The binder, a nanobody, covered a largely helical surface of an antibiotic biosynthesis monooxygenase from Sphingomonadales, where aromatic and aliphatic side chains lay among charged ones. All structures described here, and all gains, losses and ties in binding, were computed rather than measured.

Target sequence: MIRSARWIELVACPGRERDVAAFLIDALPVAQRDEGVRCWFGIRLDHSTFAIFYAFDSGEVGEAQFSAAFAEVLKDRSGSLLSQEPKIRSADVLAAKLREGD

Starting nanobody sequence: QVQLVETGGGSVQAGDSLTLSCAASERLSSFDLLGWYRQVPGKEREPVAALLTRSGKTNYADSVEGRFTISRDNAKNTMYLRMSSLKPEDTAVYYCAAYRLGSTGRLYLYWGQGTQVTVSS

Residues are numbered sequentially along each chain, not by an antibody scheme. Every mutation was in the binder, and each candidate was built on and compared with the template, the best design up to that point.

## Candidate 1: L52V/L101W

Binder L52, in CDR2, rested against target E72. L101, in CDR3, packed against target F23, V73 and R77, and its backbone hydrogen-bonded to R77. Introduced together, the mutations compromised predicted affinity. No reliable pose emerged, so new contacts could not be assigned. Tryptophan may have been too bulky, although shortening residue 52 could also have contributed.

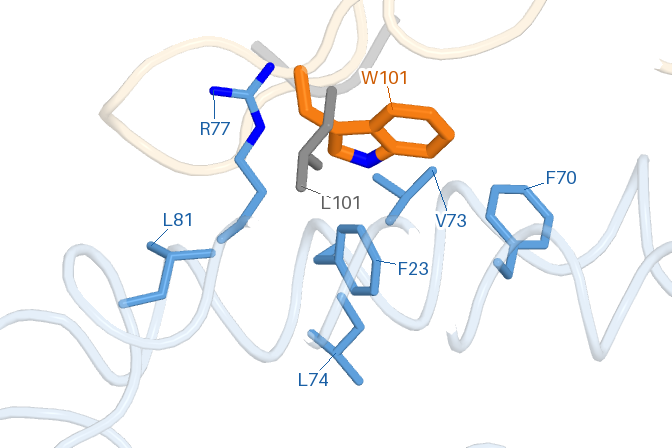
L101W near target F23, V73 and R77, with the old side chain gray, the new one orange and target residues blue. The close-ups each come from a single predicted structure, whose polar contacts are dashed; a bond that most other predictions lack is treated as absent in the text.

## Candidate 2: D32N/Y99N

D32, in CDR1, touched target V73 and formed a salt bridge with R77, while Y99, in CDR3, lay against target V30 and F70. With the template as the baseline, the pair lowered predicted affinity. The binder could not be placed with confidence. Removal of the charge, the aromatic ring or both was a plausible cause.

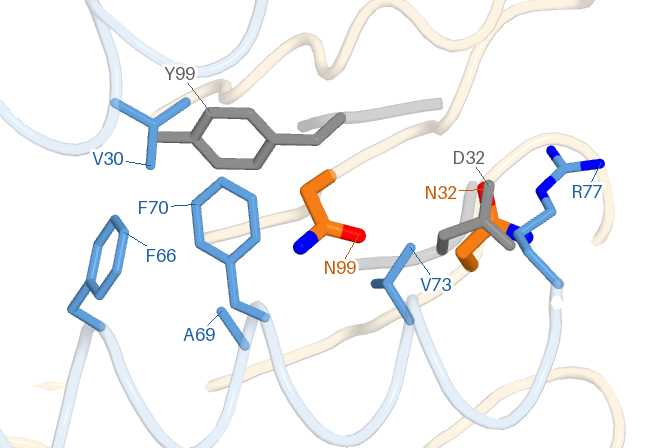
D32N/Y99N with target V30, F70, V73 and R77.

## Candidate 3: R54K/L101D

R54, in CDR2, lay against the like-charged target R77, and L101 contacted target F23, V73 and R77. These mutations were predicted to disfavor binding, and the pose was again uncertain. Lysine retained the positive charge, whereas aspartate brought a carboxylate to a mostly nonpolar site. The latter seemed the likelier liability, but was not tested alone.

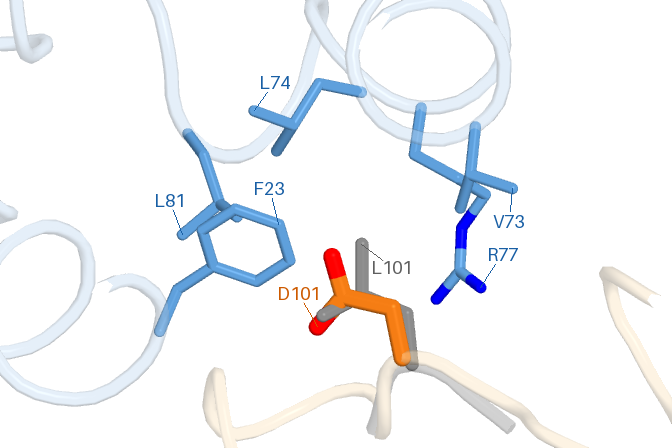
L101D, overlaid on the earlier design's pose, with target F23, V73, L74 and R77.

## Candidate 4: A50Y/N59I

Within CDR2, A50 touched target F66 and N59 only grazed target Q65. Relative to the template, the variant greatly improved predicted binding, and both mutations were carried forward.

Y50 packed against target F66, A69 and F70, and I59 against Q65, F66 and A69. Binder G105 gained a main-chain hydrogen bond with target F23, while binder Y37 left F66. The larger, more hydrophobic side chains probably covered a nonpolar patch that alanine and asparagine had underused, though their shares could not be separated.

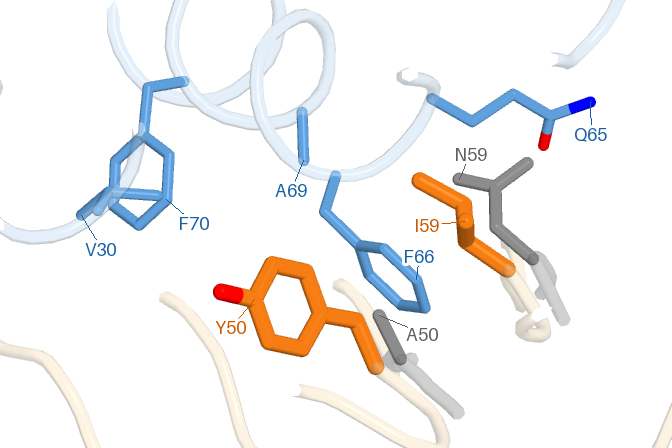
A50Y/N59I with target Q65, F66, A69 and F70.

## Candidate 5: L109E

L109, in CDR3, had no persistent contact with the target. With glutamate in its place, the modelled interaction was favored, and the candidate became the template. E109 formed a salt bridge with target R33, and binder D62 hydrogen-bonded to the backbone of target G62. The gain likely came from giving an idle position a charge complementary to the nearby arginine.

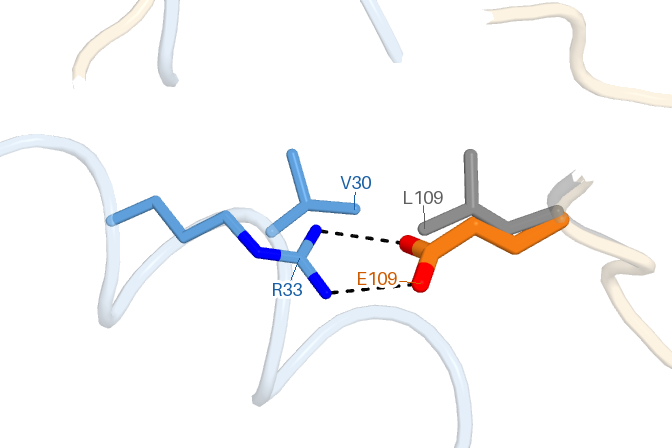
L109E with target V30 and R33.

## Candidate 6: D32Q/L52W

D32 contacted target V73 and paired with R77, and L52 rested on target E72. The mutations gave a weaker predicted affinity than the template's. Q32 retained V73 but lost the salt bridge. W52 reached target A69 as well as E72, but binder I59 lost A69 and the G105 hydrogen bond disappeared. The missing charge, or displacement of neighbors by tryptophan, may have outweighed the added packing.

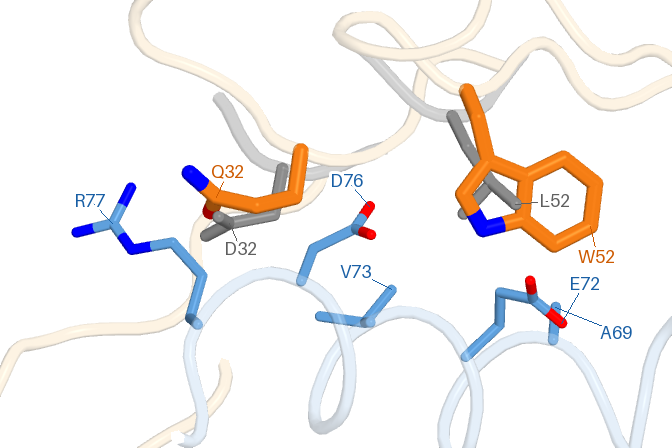
D32Q/L52W with target A69, E72, V73 and R77.

## Candidate 7: L101Y/R106N

L101 sat against target F23, V73 and R77, and R106, also in CDR3, formed a salt bridge with target D26. Against the template, the pair sharply lowered predicted affinity. Y101 kept the leucine's contacts, but N106 scarcely reached D26. Binder Y50 also lost target F70, and G105 its hydrogen bond. The aromatic ring may have unsettled the loop, with an uncertain contribution from the lost charge.

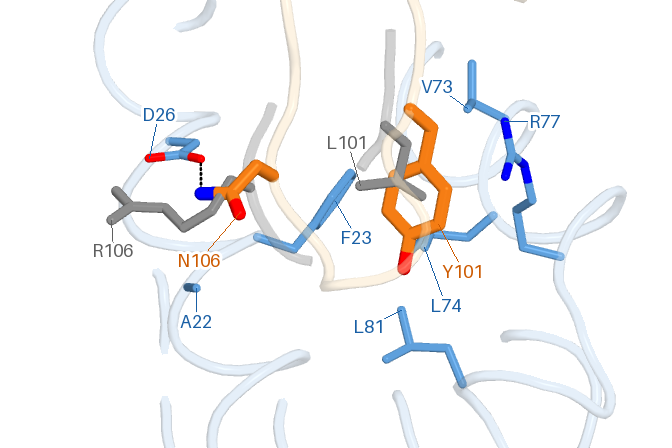
L101Y/R106N with target F23, D26, V73 and R77.

## Candidate 8: Y99R/G105N

Y99 packed against target V30 and F70, and G105, in CDR3, shared a main-chain hydrogen bond with target F23. These mutations strongly disfavored binding in the prediction, and no dependable pose was found. Arginine may have suited the hydrophobic contact poorly, or asparagine may have crowded a close backbone approach.

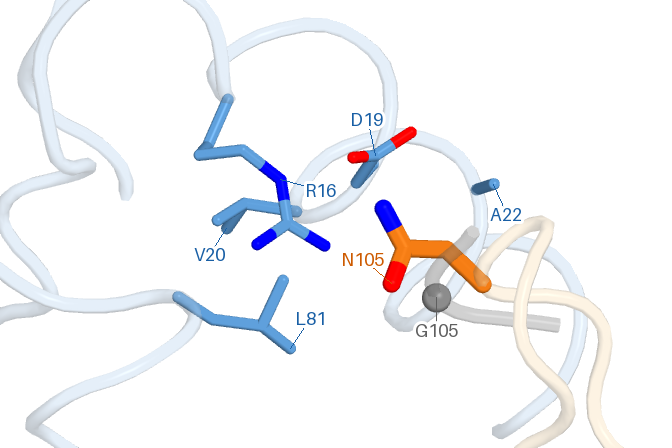
G105N, overlaid on the earlier design's pose, with target R16, D19, V20 and A22.

## Candidate 9: R106K

R106 was paired with target D26. Exchanging it for lysine did essentially nothing to predicted binding, and the template was retained. K106 made only marginal contact with D26, and binder Y50 lost target F70. This salt bridge therefore appeared dispensable, at least with a positive charge still present, and its loss alone was unlikely to explain candidate 7.

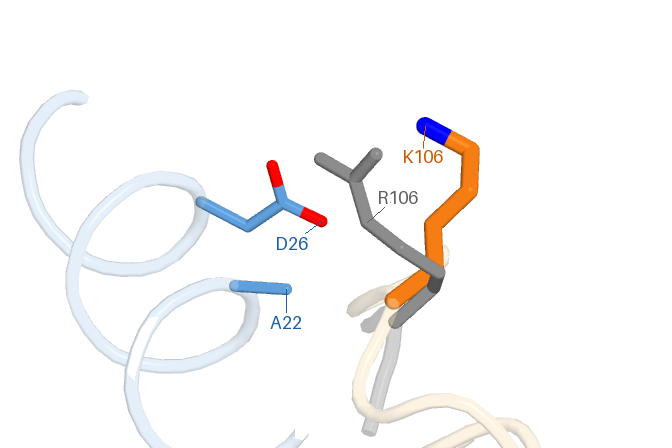
R106K with target A22 and D26.

## Candidate 10: L52I/L101I

L52 touched target E72, and L101 lay against target F23, V73 and R77. With isoleucine at both positions, the interaction was predicted to be favored, and both mutations were kept.

I52 added target V73. I101 exchanged V73 for F70 while keeping its backbone hydrogen bond to R77. Binder K57 gained packing on target E72, and contacts shifted around binder P47, Y50 and I59. Moving the branch point without changing volume may have refined the fit at either site.

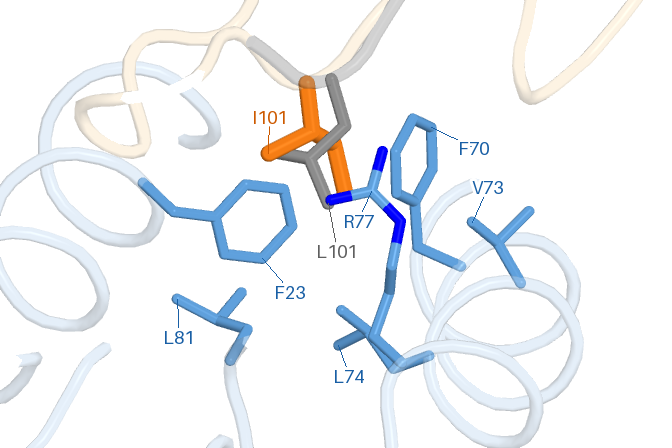
L101I with target F23, F70, V73 and R77.

## Candidate 11: L33W/T104S

Binder L33, in CDR1, packed against target A69, F70 and V73, while T104, in CDR3, only brushed target D19 and A22. Introduced into the binder, the pair improved predicted affinity and was carried forward.

W33 lay against target F70 and V73, and S104 remained peripheral. Binder I52 picked up target A69 and binder P47 gained target R33 and F66, while Y99 and I101 relinquished F70. The broad indole ring plausibly covered this hydrophobic patch better, although the mutations were not separated.

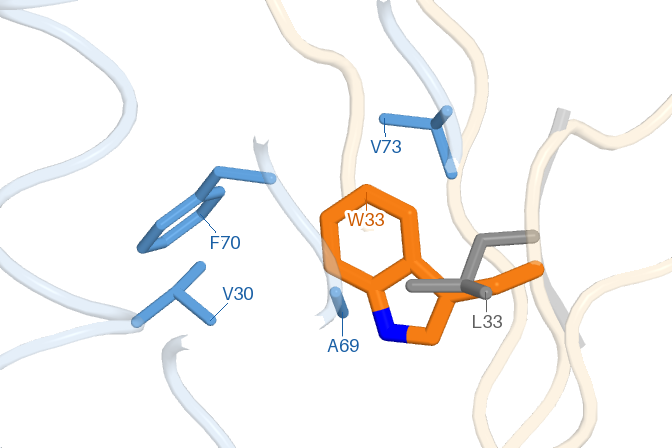
L33W with target V30, A69, F70 and V73.

## Candidate 12: Y50F/I101Y

Y50 contacted target F66 and A69. I101 packed against target F23 and V73, with its backbone bonded to R77. With the template as the baseline, the mutations lowered predicted affinity substantially. F50 retained only A69, and Y101 kept the isoleucine's contacts. Binder R54 lost a salt bridge with target D76, and binder L107 lost F23. Tyrosine at 101 may again have disturbed its surroundings, but the missing hydroxyl at 50 could also have mattered.

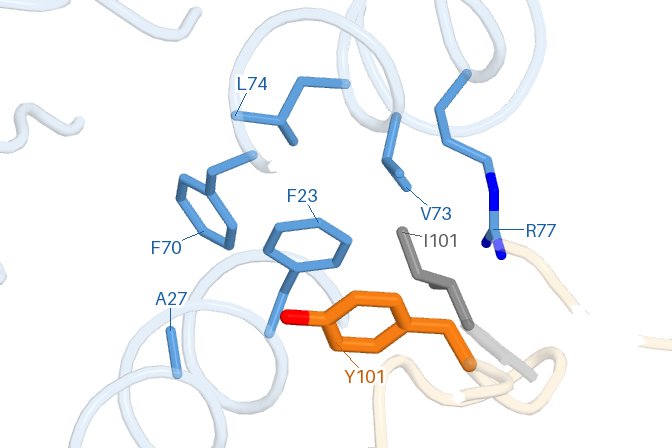
I101Y with target F23, F70, V73 and R77.

## Candidate 13: G105L

In this template, G105 lightly touched target R16, D19, A22 and F23. Leucine at this position was predicted to disfavor binding strongly. L105 packed against target D19, F23 and L81, but the pose shifted, and binder P47 and I59 both lost target F66. Making room for a side chain apparently moved the binder off contacts elsewhere, consistent with the poor result for the candidate containing N105.

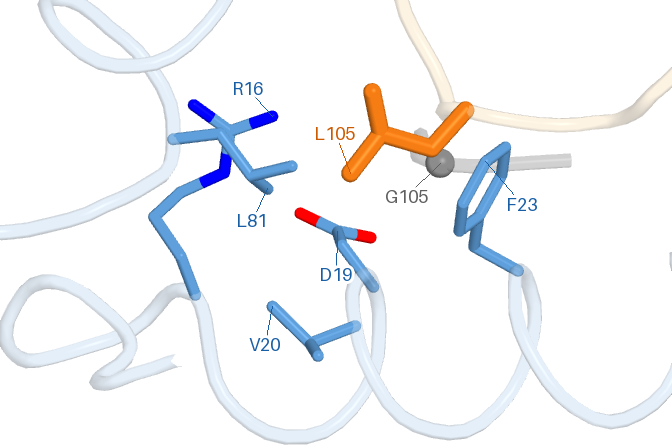
G105L with target D19, F23 and L81.

## Candidate 14: Y99F/I101F

Y99 rested on target V30, and I101 contacted target F23, V73 and R77. Relative to the template, the variant markedly reduced predicted binding. F99 kept V30, while F101 packed against F23 and R77 but no longer V73. These modest changes did not readily explain so large a drop, though every candidate with an aromatic residue at 101 had fared poorly.

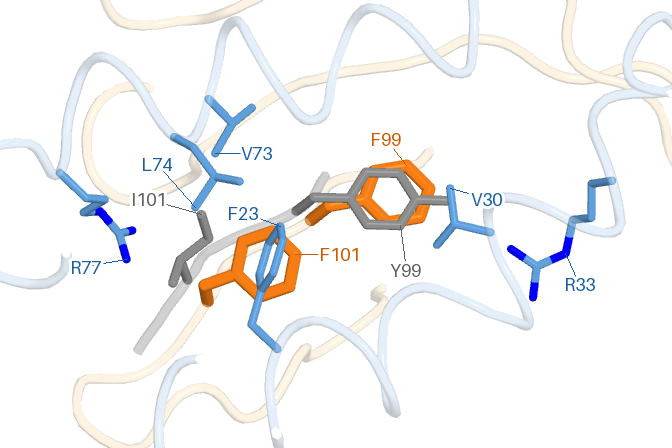
Y99F/I101F with target F23, V30, V73 and R77.

## Candidate 15: I52K/I101V

I52 packed against target A69, E72 and V73, and I101 against target F23 and V73. Under this variant, the modelled interaction was heavily disfavored. K52 traded its packing for a salt bridge with target D76, and binder K57 lost its packing on E72. V101 preserved the earlier contacts, including the backbone bond to R77. Lost hydrophobic coverage at 52 seemed the likelier cause, although the smaller valine could not be excluded.

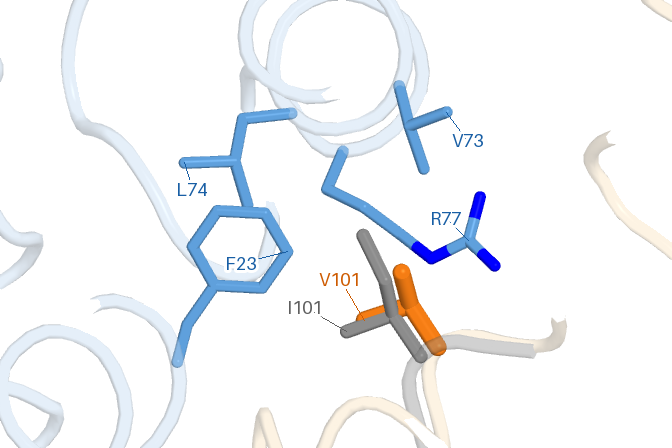
I101V with target F23, V73, L74 and R77.

## Candidate 16: K57L

K57, in CDR2, packed against target E72 and formed a salt bridge with it, while lying near the like-charged target K75. Leucine here severely compromised predicted affinity. L57 still touched E72 but could not pair with its charge, and binder Y50 lost target A69. The salt bridge appeared to be worth more than any relief from repulsion by K75.

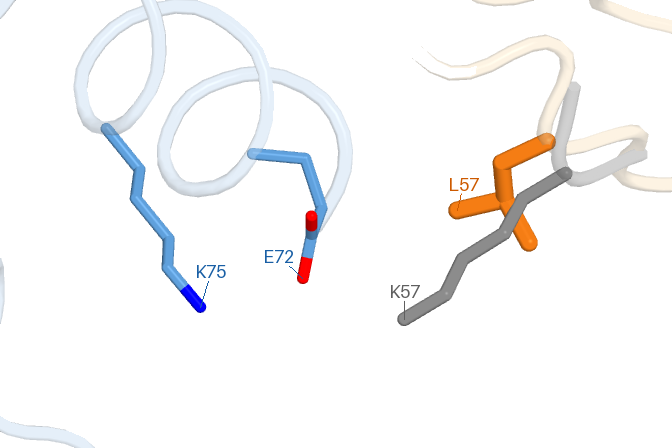
K57L with target E72 and K75.

## Candidate 17: S104G

S104 made only glancing contact with target R16, D19 and A22. Glycine kept predicted affinity near baseline and was not adopted. G104 was equally peripheral, and binder R106 lost its packing on target D26. The side chain at 104 seemed to contribute little, which indirectly pointed to W33 as the source of the gain in candidate 11.

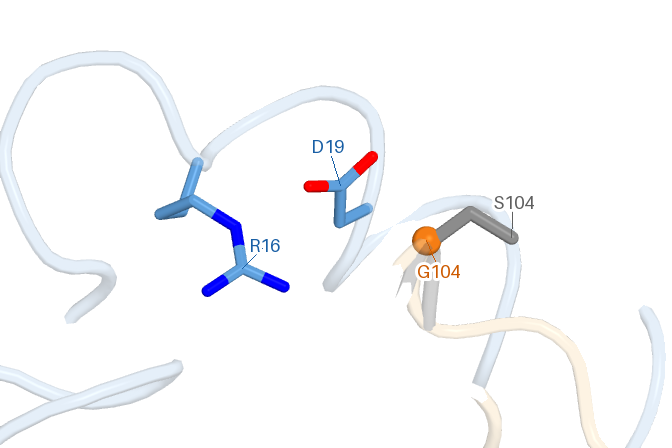
S104G with target R16 and D19.

## Final design and target preferences

The best design overall was candidate 11, carrying L33W/A50Y/L52I/N59I/L101I/T104S/L109E. Its interface was modelled with confidence, and it was predicted to bind far better than the starting nanobody.

Final nanobody sequence: QVQLVETGGGSVQAGDSLTLSCAASERLSSFDWLGWYRQVPGKEREPVAYLITRSGKTIYADSVEGRFTISRDNAKNTMYLRMSSLKPEDTAVYYCAAYRIGSSGRLYEYWGQGTQVTVSS

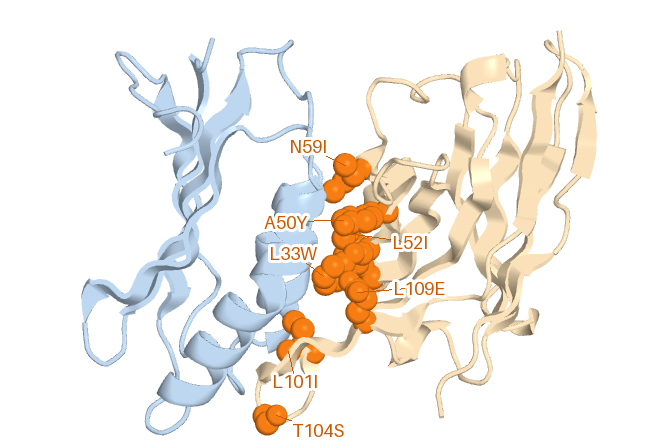
The final complex, with the target pale blue, the binder pale orange and side chains that differ from the start as orange spheres.

The predictions favored hydrophobic coverage of target F66, A69, F70 and V73 by aromatic W33 and Y50 and branched I52 and I59. Binder Y99 covered target V30, while I101 and L107 met target F23, with backbone hydrogen bonds to R77 and D26, respectively. Most of these assignments rested on paired mutations or modelled contacts.

Around this core, the predictions favored complementary charges. Single mutations supported binder K57 opposite target E72 and binder E109 opposite target R33, while paired mutations suggested keeping binder D32 opposite target R77. Position 106 tolerated lysine, and 104 accepted serine or glycine.

The predictions argued against replacing glycine at 105 or removing the charge at 57 and, less directly, against aromatic or acidic residues at 101, tryptophan or lysine at 52, and replacing tyrosine at 99. New contacts were not favored when they displaced the existing hydrophobic packing.